Substitutions in a nanobody directed against a bacterial globin domain

The target is a globin family profile domain-containing protein from a Rhodospirillaceae bacterium, and the sequence shown may be a single domain of it.

Target sequence: METPDIEFQDEANTLNFQSASDKFYNVLQNDLPEFTQLFTNPEKQHMMFYAALRSIDGLKDNKTKLAVYLRSIGVKHKMLGLTHYHMEIGRNAFEQAIFAGGKDLTHDQRQFYIDSFSQIEKNMGF

The site has two parts: target D31, L32, P33, E34 and Q37 on one side, and a mostly helical stretch from T83 to Q96 on the other. The binder is a 114-residue nanobody, numbered sequentially rather than by an antibody scheme.

Starting binder sequence: QVQLVESGGGLVQAGGSLRLSCAASGSTSGIKAWGWYRQAPGKQRELVAAITKGGPAEYADSVKGRFTLSRDNAKNTVYLQMNSLKPEDTAVYYCNVYAGRTYWGQGTQVTVSS

Here is the predicted structure of the unmutated complex.
């Protein structure tokens, strides 16, 4: 077996997806006025956010597949009719989530996820 | 630490107009977005109009063409001009700002009678 530590980032260099997901929902629940209308199945949607972060992380070395994945998320969410107001709150929630889950990451490592969210926003038309 | 003071609500007949105001004080330099929400009895709170620091005003479909959001940067105040009011516009209207977190006003009642 390959030594798992050489190419696999150890726990200190990997985003804590659970902490990020928990923070994202906490911020949205507190700050997004339409939270209950937009998150009608919060357990499922929490799981979907967690899965999306894991997918983004898993695609970090494949720019083509990552771009396709981010486009699919953006197109799906474009149908929600969100405004720039909603996106200010969502962007802030995402940034707080990455900080909470990425305390041990470098700035560049956290920026990868921030840039991925920005691309999703662009694909939503923002 | 942003404080919001709303004014301009009241009773008006259908087809009439009202102008709501929301003045912000405190640490206003960090405001990224302004919003007007409303909540009618038995209904969920809904976004009516919003404006971000760099973007144009955006409106709910139900009010497009009748409501106009404007901003006075010198007074840290936003206005919601509500024209052609209908009974279904009856609600408590809340001013909201986003500045690292969400701040709410106390709400102002708008009642549109037939």
């Amino acid at each position: 077996m390959e030594t798992p530590d050489i190419e696999f980032q150890d726990e200190a260099n990997t985003l804590n997806f659970q902490s990020a997901s928990d923070k994202f929902y906490n911020v949205l629940q507190n700050d997004l006025p339409e939270f209950t209308q937009l998150f009608t199945n919060p357990e499922k949607q929490h799981m979907m956010f967690y899965a999306a972060l894991r997918s983004i992380d898993g695609l970090k070395d494949n720019k083509t597949k990552l771009a396709v994945y981010l486009r699919s998320i953006g197109v799906k969410h474009k149908m929600l009719g969100l405004t720039h107001y909603h996106m200010e709150i969502g962007r802030n929630a995402f940034e707080q989530a990455i900080f909470a889950g990425g305390k041990d990451l470098t700035h560049d490592q956290r920026q990868f996820y921030i840039d991925s969210f920005s691309q999703i926003e662009k694909n939503m038309g923002f | 630490q942003v404080q919001l003071v709303e004014s301009g609500g009241g009773l008006v007949q259908a087809g009439g107009s009202l102008r709501l105001s929301c003045a912000a004080s405190g640490s206003t330099s960090g405001i990224k977005a302004w919003g007007w929400y409303r909540q009618a009895p038995g209904k969920q709170r809904e976004l009516v109009a919003a404006i971000t620091k760099g973007g144009p005003a955006e409106y709910a479909d139900s009010v497009k063409g009748r409501f106009t959001l404007s901003r006075d940067n010198a007074k840290n105040t936003v206005y919601l001009q509500m024209n052609s009011l209908k009974p279904e516009d009856t609600a408590v209207y809340y001013c909201n700002v986003y500045a690292g977190r969400t701040y709410w006003g106390q709400g102002t009642q708008v009642t549109v009678s037939s």

Every structure and outcome described here is computed, and none is measured. Each mutant is compared with its parent, the best design up to that point, which is initially the starting binder.

(1) The first mutant combines T52S in CDR2 with N96I and Y98T in CDR3. Binder T52 rests against target H84, binder N96 hydrogen-bonds to target Y85, and binder Y98 lies across target D31, E88, I89 and N92, bonding to the last. The mutant is predicted to perform worse than the parent. No reliable complex emerges, perhaps because it gives up both a broad ring and a polar partner for target Y85.

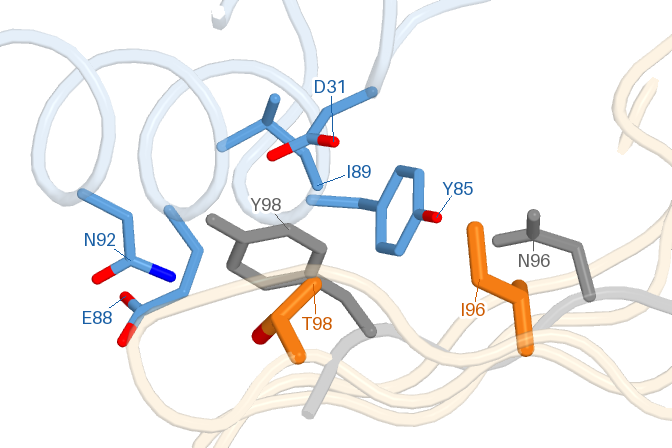
Y98T and N96I near target D31, Y85, E88, I89 and N92, with old side chains gray, new ones orange and target residues blue. These views use one predicted model apiece and draw its polar contacts as dashes; the discussion ignores those that don't recur across predictions.

(2) Y98R and T102N alter CDR3, where the tyrosine spans four target residues and the threonine hydrogen-bonds with target D31. The pair weakens predicted affinity. The arginine contacts only target Y85 and I89, and the asparagine merely grazes D31. Losing the bonds to target D31 and N92 probably outweighs a new one from binder E58 to the target Y85 backbone.

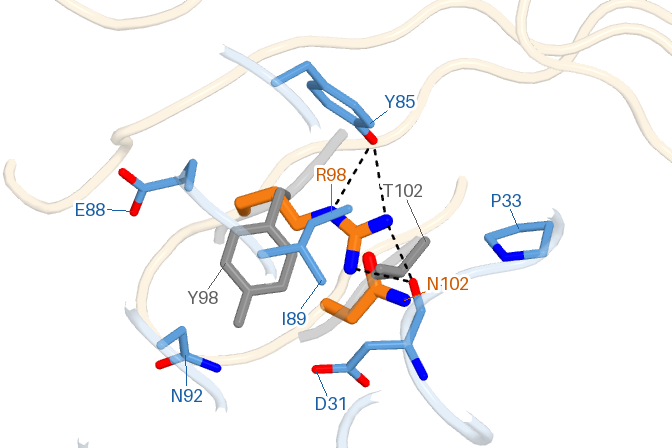
Y98R and T102N with target D31, P33, Y85, E88, I89 and N92.

(3) G35Y and G100N replace two glycines. Binder G35, in CDR1, brushes target Y85, while G100, in CDR3, lightly touches target D31, N92 and Q96. The computed result is a large setback. The binder finds no dependable placement, possibly because one or both positions lack room for a side chain.

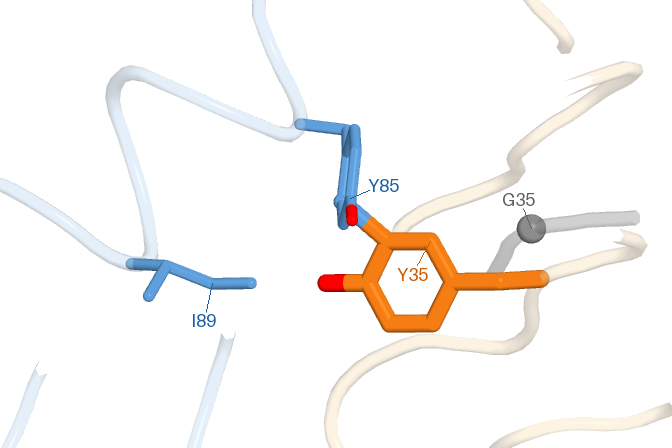
G35Y beside target Y85 and I89.

(4) T52N, A57P and Y98H come together. Binder T52 contacts target H84, A57 in CDR2 has no lasting contact, and Y98 covers target D31, E88, I89 and N92. In the model, this mutant outperforms the parent and replaces it. Binder N52 bonds to the backbone of target H84 and Y85, P57 stays clear, and H98 keeps target I89 and the bond to N92. Binder E58 gains a bond to the target Y85 backbone, and the binder G100 backbone bonds to target N92 and Q96. The smaller ring may let CDR3 settle closer, though no substitution is isolated.

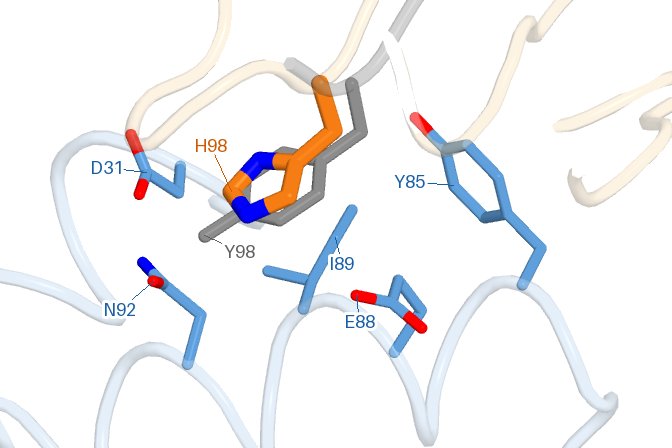
Y98H among target D31, Y85, E88, I89 and N92.

(5) H98Y restores the tyrosine, alongside T102S. In the parent, binder H98 touches target I89 and bonds to N92, and binder T102 bonds with target D31. These substitutions lower predicted affinity. The serine retains the D31 contacts, but the tyrosine, despite covering more surface, makes no bond to N92. The bonds just gained by binder G100 and E58 also vanish, suggesting that histidine permits a closer fit.

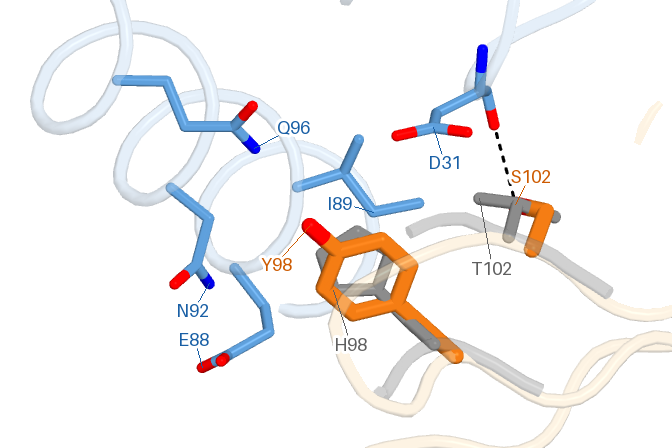
H98Y and T102S with target D31, E88, I89, N92 and Q96.

(6) N52R and E58D both fall in CDR2. The two original residues bond to the backbone of target H84 and Y85, and binder E58 also bonds to the H84 side chain and touches target T83. The prediction is a major setback, with no well-defined complex. Arginine may be too bulky here, and aspartate, one carbon shorter than glutamate, may not reach all its partners.

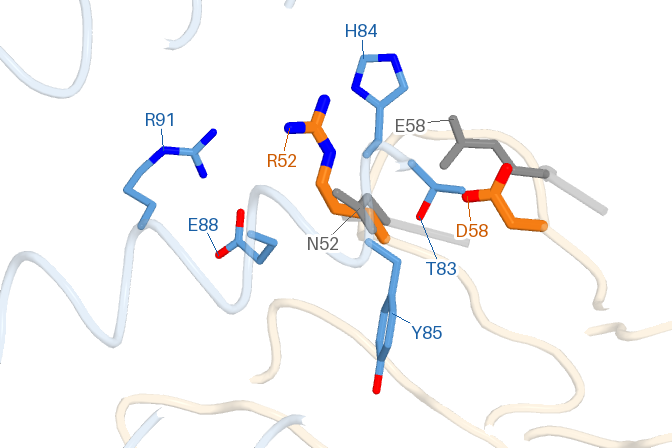
E58D and N52R near target T83, H84, Y85, E88 and R91.

(7) N52T restores the threonine, and G54D adds an acid to CDR2. Binder N52 bonds to the backbone of target H84 and Y85, whereas G54 has no stable contact. The mutant is predicted to do better than the parent, and both substitutions are kept. The threonine rests on target H84 without those bonds, and the aspartate makes no steady contact. The contacts do not explain the gain.

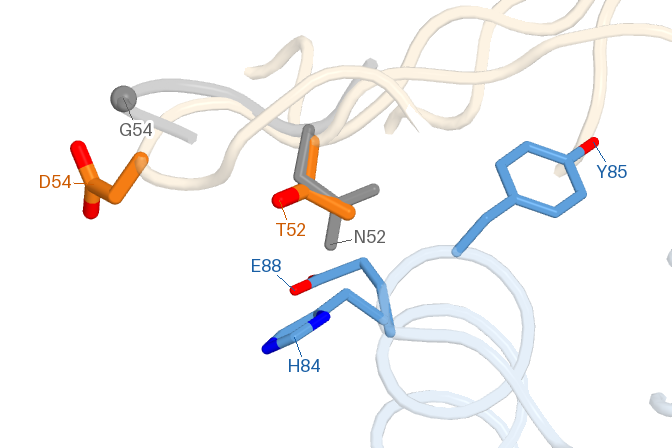
N52T and G54D with target H84, Y85 and E88.

(8) A33S in CDR1 is paired with G100I. Binder A33 sits against target Y85, and the binder G100 backbone bonds to target N92 and Q96. Predicted affinity falls sharply, and the binding arrangement becomes uncertain. A branched side chain may crowd the CDR3 loop, or a hydroxyl may suit the tyrosine ring less well than a methyl does.

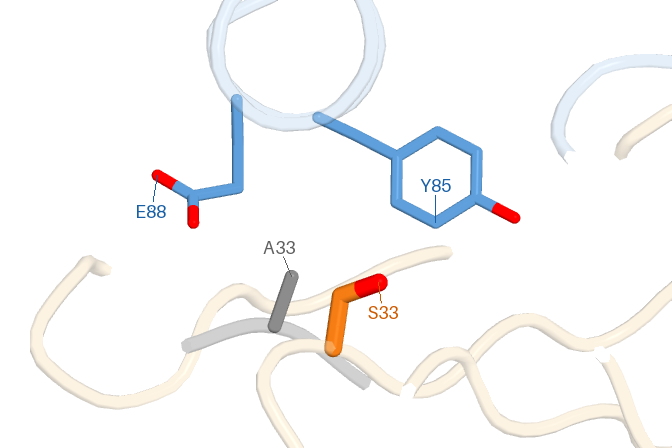
A33S beside target Y85 and E88.

(9) N96W, G100S and R101N all lie in CDR3. Binder N96 bonds to target Y85, G100 bonds to target N92 and Q96, and R101 skims target D31. The modelled outcome is a large step back. The tryptophan leans on Y85 without a hydrogen bond, the serine only brushes N92 and Q96, and the asparagine has no lasting contact. Binder A33 also loses target Y85, suggesting that the bulky tryptophan disturbs the fit around that ring.

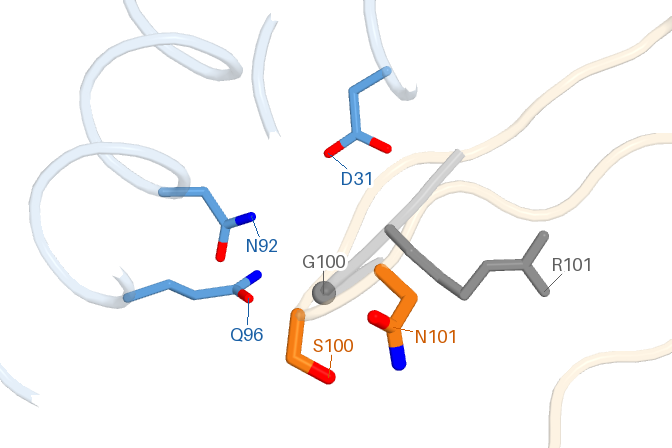
G100S and R101N with target D31, N92 and Q96.

(10) E58D is now paired with H98I. Binder E58 engages target T83, H84 and Y85, and binder H98 touches target D31, I89 and N92. This mutant is expected to perform far worse than the parent. Its position on the target is unresolved, plausibly because it shortens the CDR2 acid while removing a polar ring from CDR3.

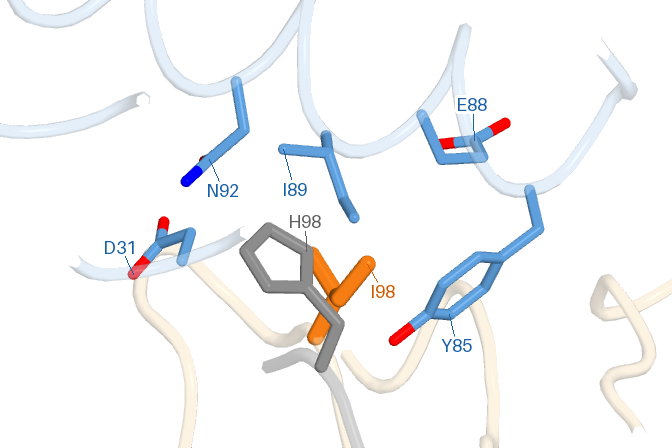
H98I among target D31, Y85, E88, I89 and N92.

(11) K32R, E58L and T102Y span all three CDRs. Binder K32 lies against target E88, E58 bonds to target H84 and Y85, and T102 bonds with target D31. The combination greatly weakens predicted affinity and yields no trustworthy complex. Leucine cannot make the glutamate's hydrogen bonds, and tyrosine may be too large beside D31.

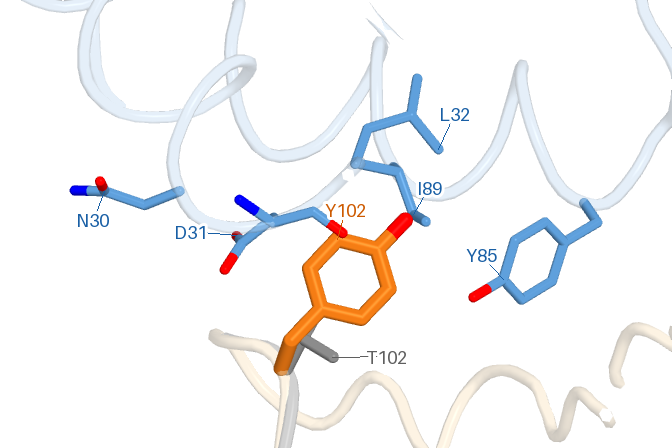
T102Y, laid onto the earlier design's pose, with target N30, D31, L32, Y85 and I89.

(12) K32R is combined with R101N. The binder lysine contacts target E88, and the outgoing arginine only grazes target D31. The computed result is an improvement, and this mutant becomes the parent. Binder R32 forms a salt bridge with E88 despite the like charge of target R91 nearby, while N101 makes no steady contact. Binder H98 gains a bond to target Y85 and loses target N92, and binder T102 keeps only its side-chain bond to D31. The salt bridge is a plausible but unproven source of the gain. The losses in mutants 9 and 11 thus probably stem from their other substitutions.

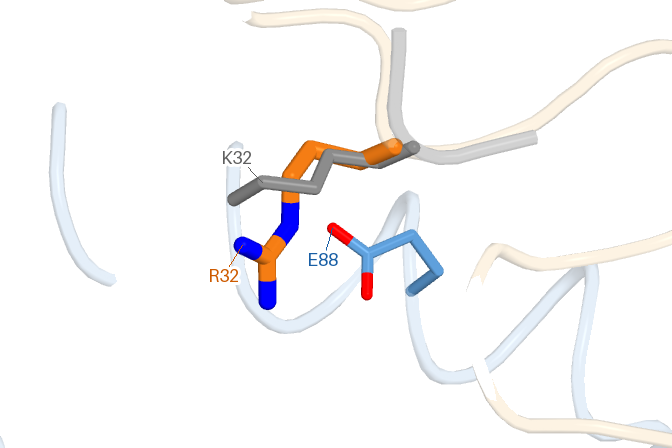
K32R beside target E88.

(13) T52N is paired with T102Y. Binder T52 now rests on target H84 and Y85, and binder T102 bonds to target D31. The mutant is predicted to fare far worse than the parent, and no credible complex forms. Because asparagine was accommodated in mutant 4, the large tyrosine is the likelier cause.

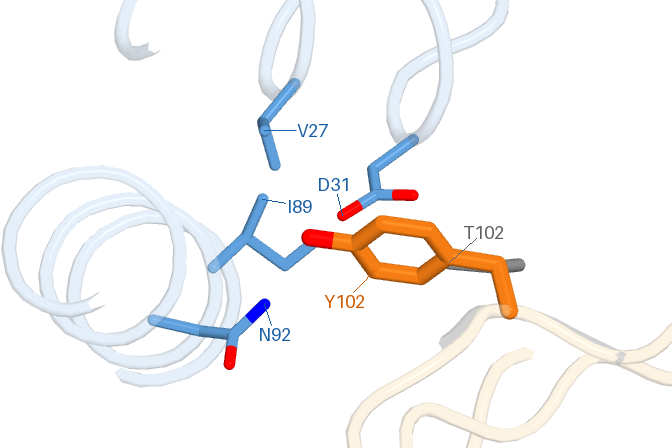
T102Y, laid onto the earlier design's pose, with target V27, D31, I89 and N92.

(14) E58D and T102A shorten two side chains, the first bonded to target H84 and Y85 and the second to target D31. Together they reduce predicted affinity. The aspartate keeps target T83 and the bond to the H84 backbone, but loses the H84 side chain and Y85. The alanine touches D31 without bonding. The missing hydrogen bonds probably account for the decline.

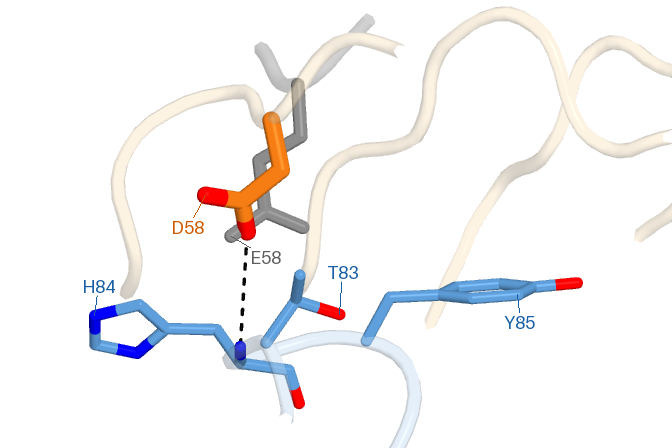
E58D with target T83, H84 and Y85.

(15) R32I and T52S replace the binder's salt-bridge partner for target E88 and the threonine against target H84 and Y85. The prediction is a severe setback. The isoleucine just brushes target E88, I89 and N92, while the serine bonds to H84 and touches E88. Binder Y37 loses target Y85, and binder G100 loses both bonds. Despite some new contacts, the binder appears to shift unfavorably, perhaps for want of the salt bridge.

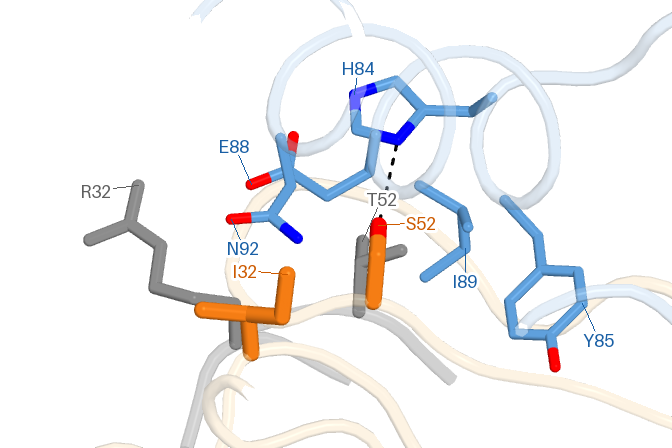
T52S and R32I with target H84, Y85, E88, I89 and N92.

(16) G55Q, E58Y and H98W enlarge three residues. Binder G55 in CDR2 has no stable contact, E58 bonds to target H84 and Y85, and H98 bonds to target Y85 and touches I89. Modelled performance is far below the parent's, with no settled placement. The larger rings may crowd both sides of target Y85.

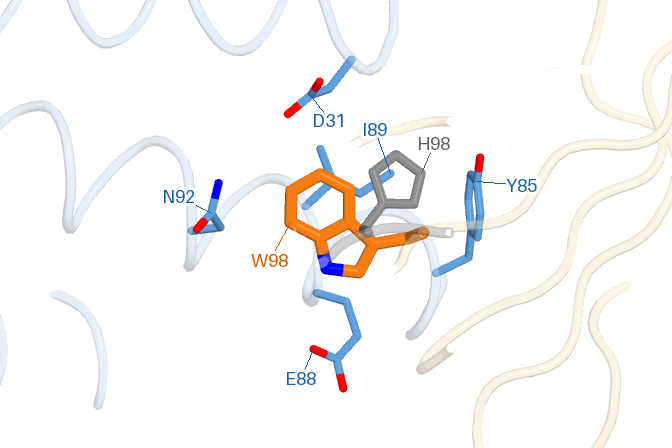
H98W among target D31, Y85, E88, I89 and N92.

(17) A33S is paired with G100R. Binder A33 contacts target Y85, and the binder G100 backbone bonds to target N92 and Q96. Predicted affinity declines. The serine still touches Y85, but the arginine keeps only the backbone bond to Q96, although binder R32 gains a bond to N92. A side chain at position 100 may hinder the loop's close approach.

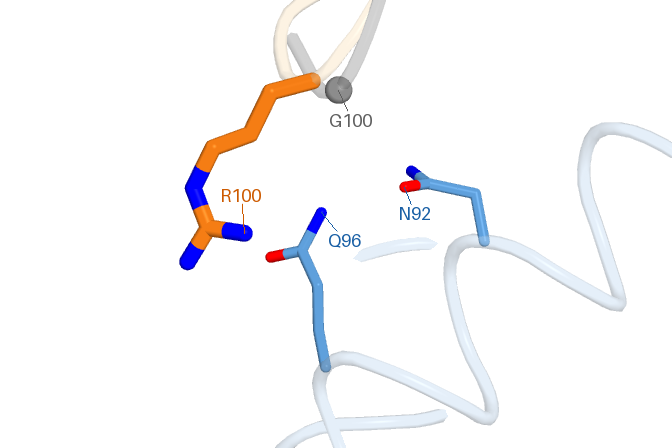
G100R beside target N92 and Q96.

The best design is mutant 12, which carries K32R, G54D, A57P, Y98H and R101N. It is predicted to perform far better than the starting binder, with a confidently modelled interface.

Final binder sequence: QVQLVESGGGLVQAGGSLRLSCAASGSTSGIRAWGWYRQAPGKQRELVAAITKDGPPEYADSVKGRFTLSRDNAKNTVYLQMNSLKPEDTAVYYCNVHAGNTYWGQGTQVTVSS

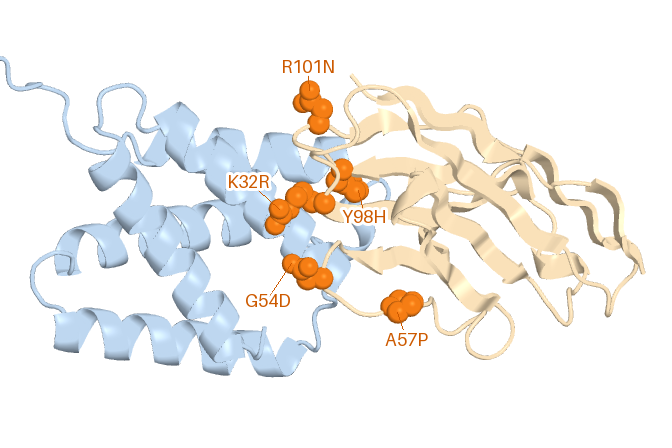
The final complex, with the target pale blue, the binder pale orange and side chains that differ from the start as orange spheres.

The predictions favor a binder that surrounds target Y85 with compact side chains and bonds to the polar groups nearby. Binder A33, Y37, L47, A50, T52 and H98 enclose that ring, while framework Y37, R45 and W104 cover target P33 and Y37 bonds to target E34. The preferred residues are a full-length glutamate at binder position 58 for target H84 and Y85, a small polar ring at 98, and arginine at 32 opposite target E88. Glycine at 100 suits backbone bonding to target N92 and Q96, and threonine at 102 offers a small hydroxyl-bearing side chain to target D31.

The predictions disfavor shortening or replacing binder E58, adding a side chain at 100, removing the charge at 32, and placing large aromatics at 35, 96 or 102. Binder D54, P57 and N101 are retained without steady target contacts, so their contribution is unclear. Because every mutant carries several substitutions, these preferences are inferred from combinations.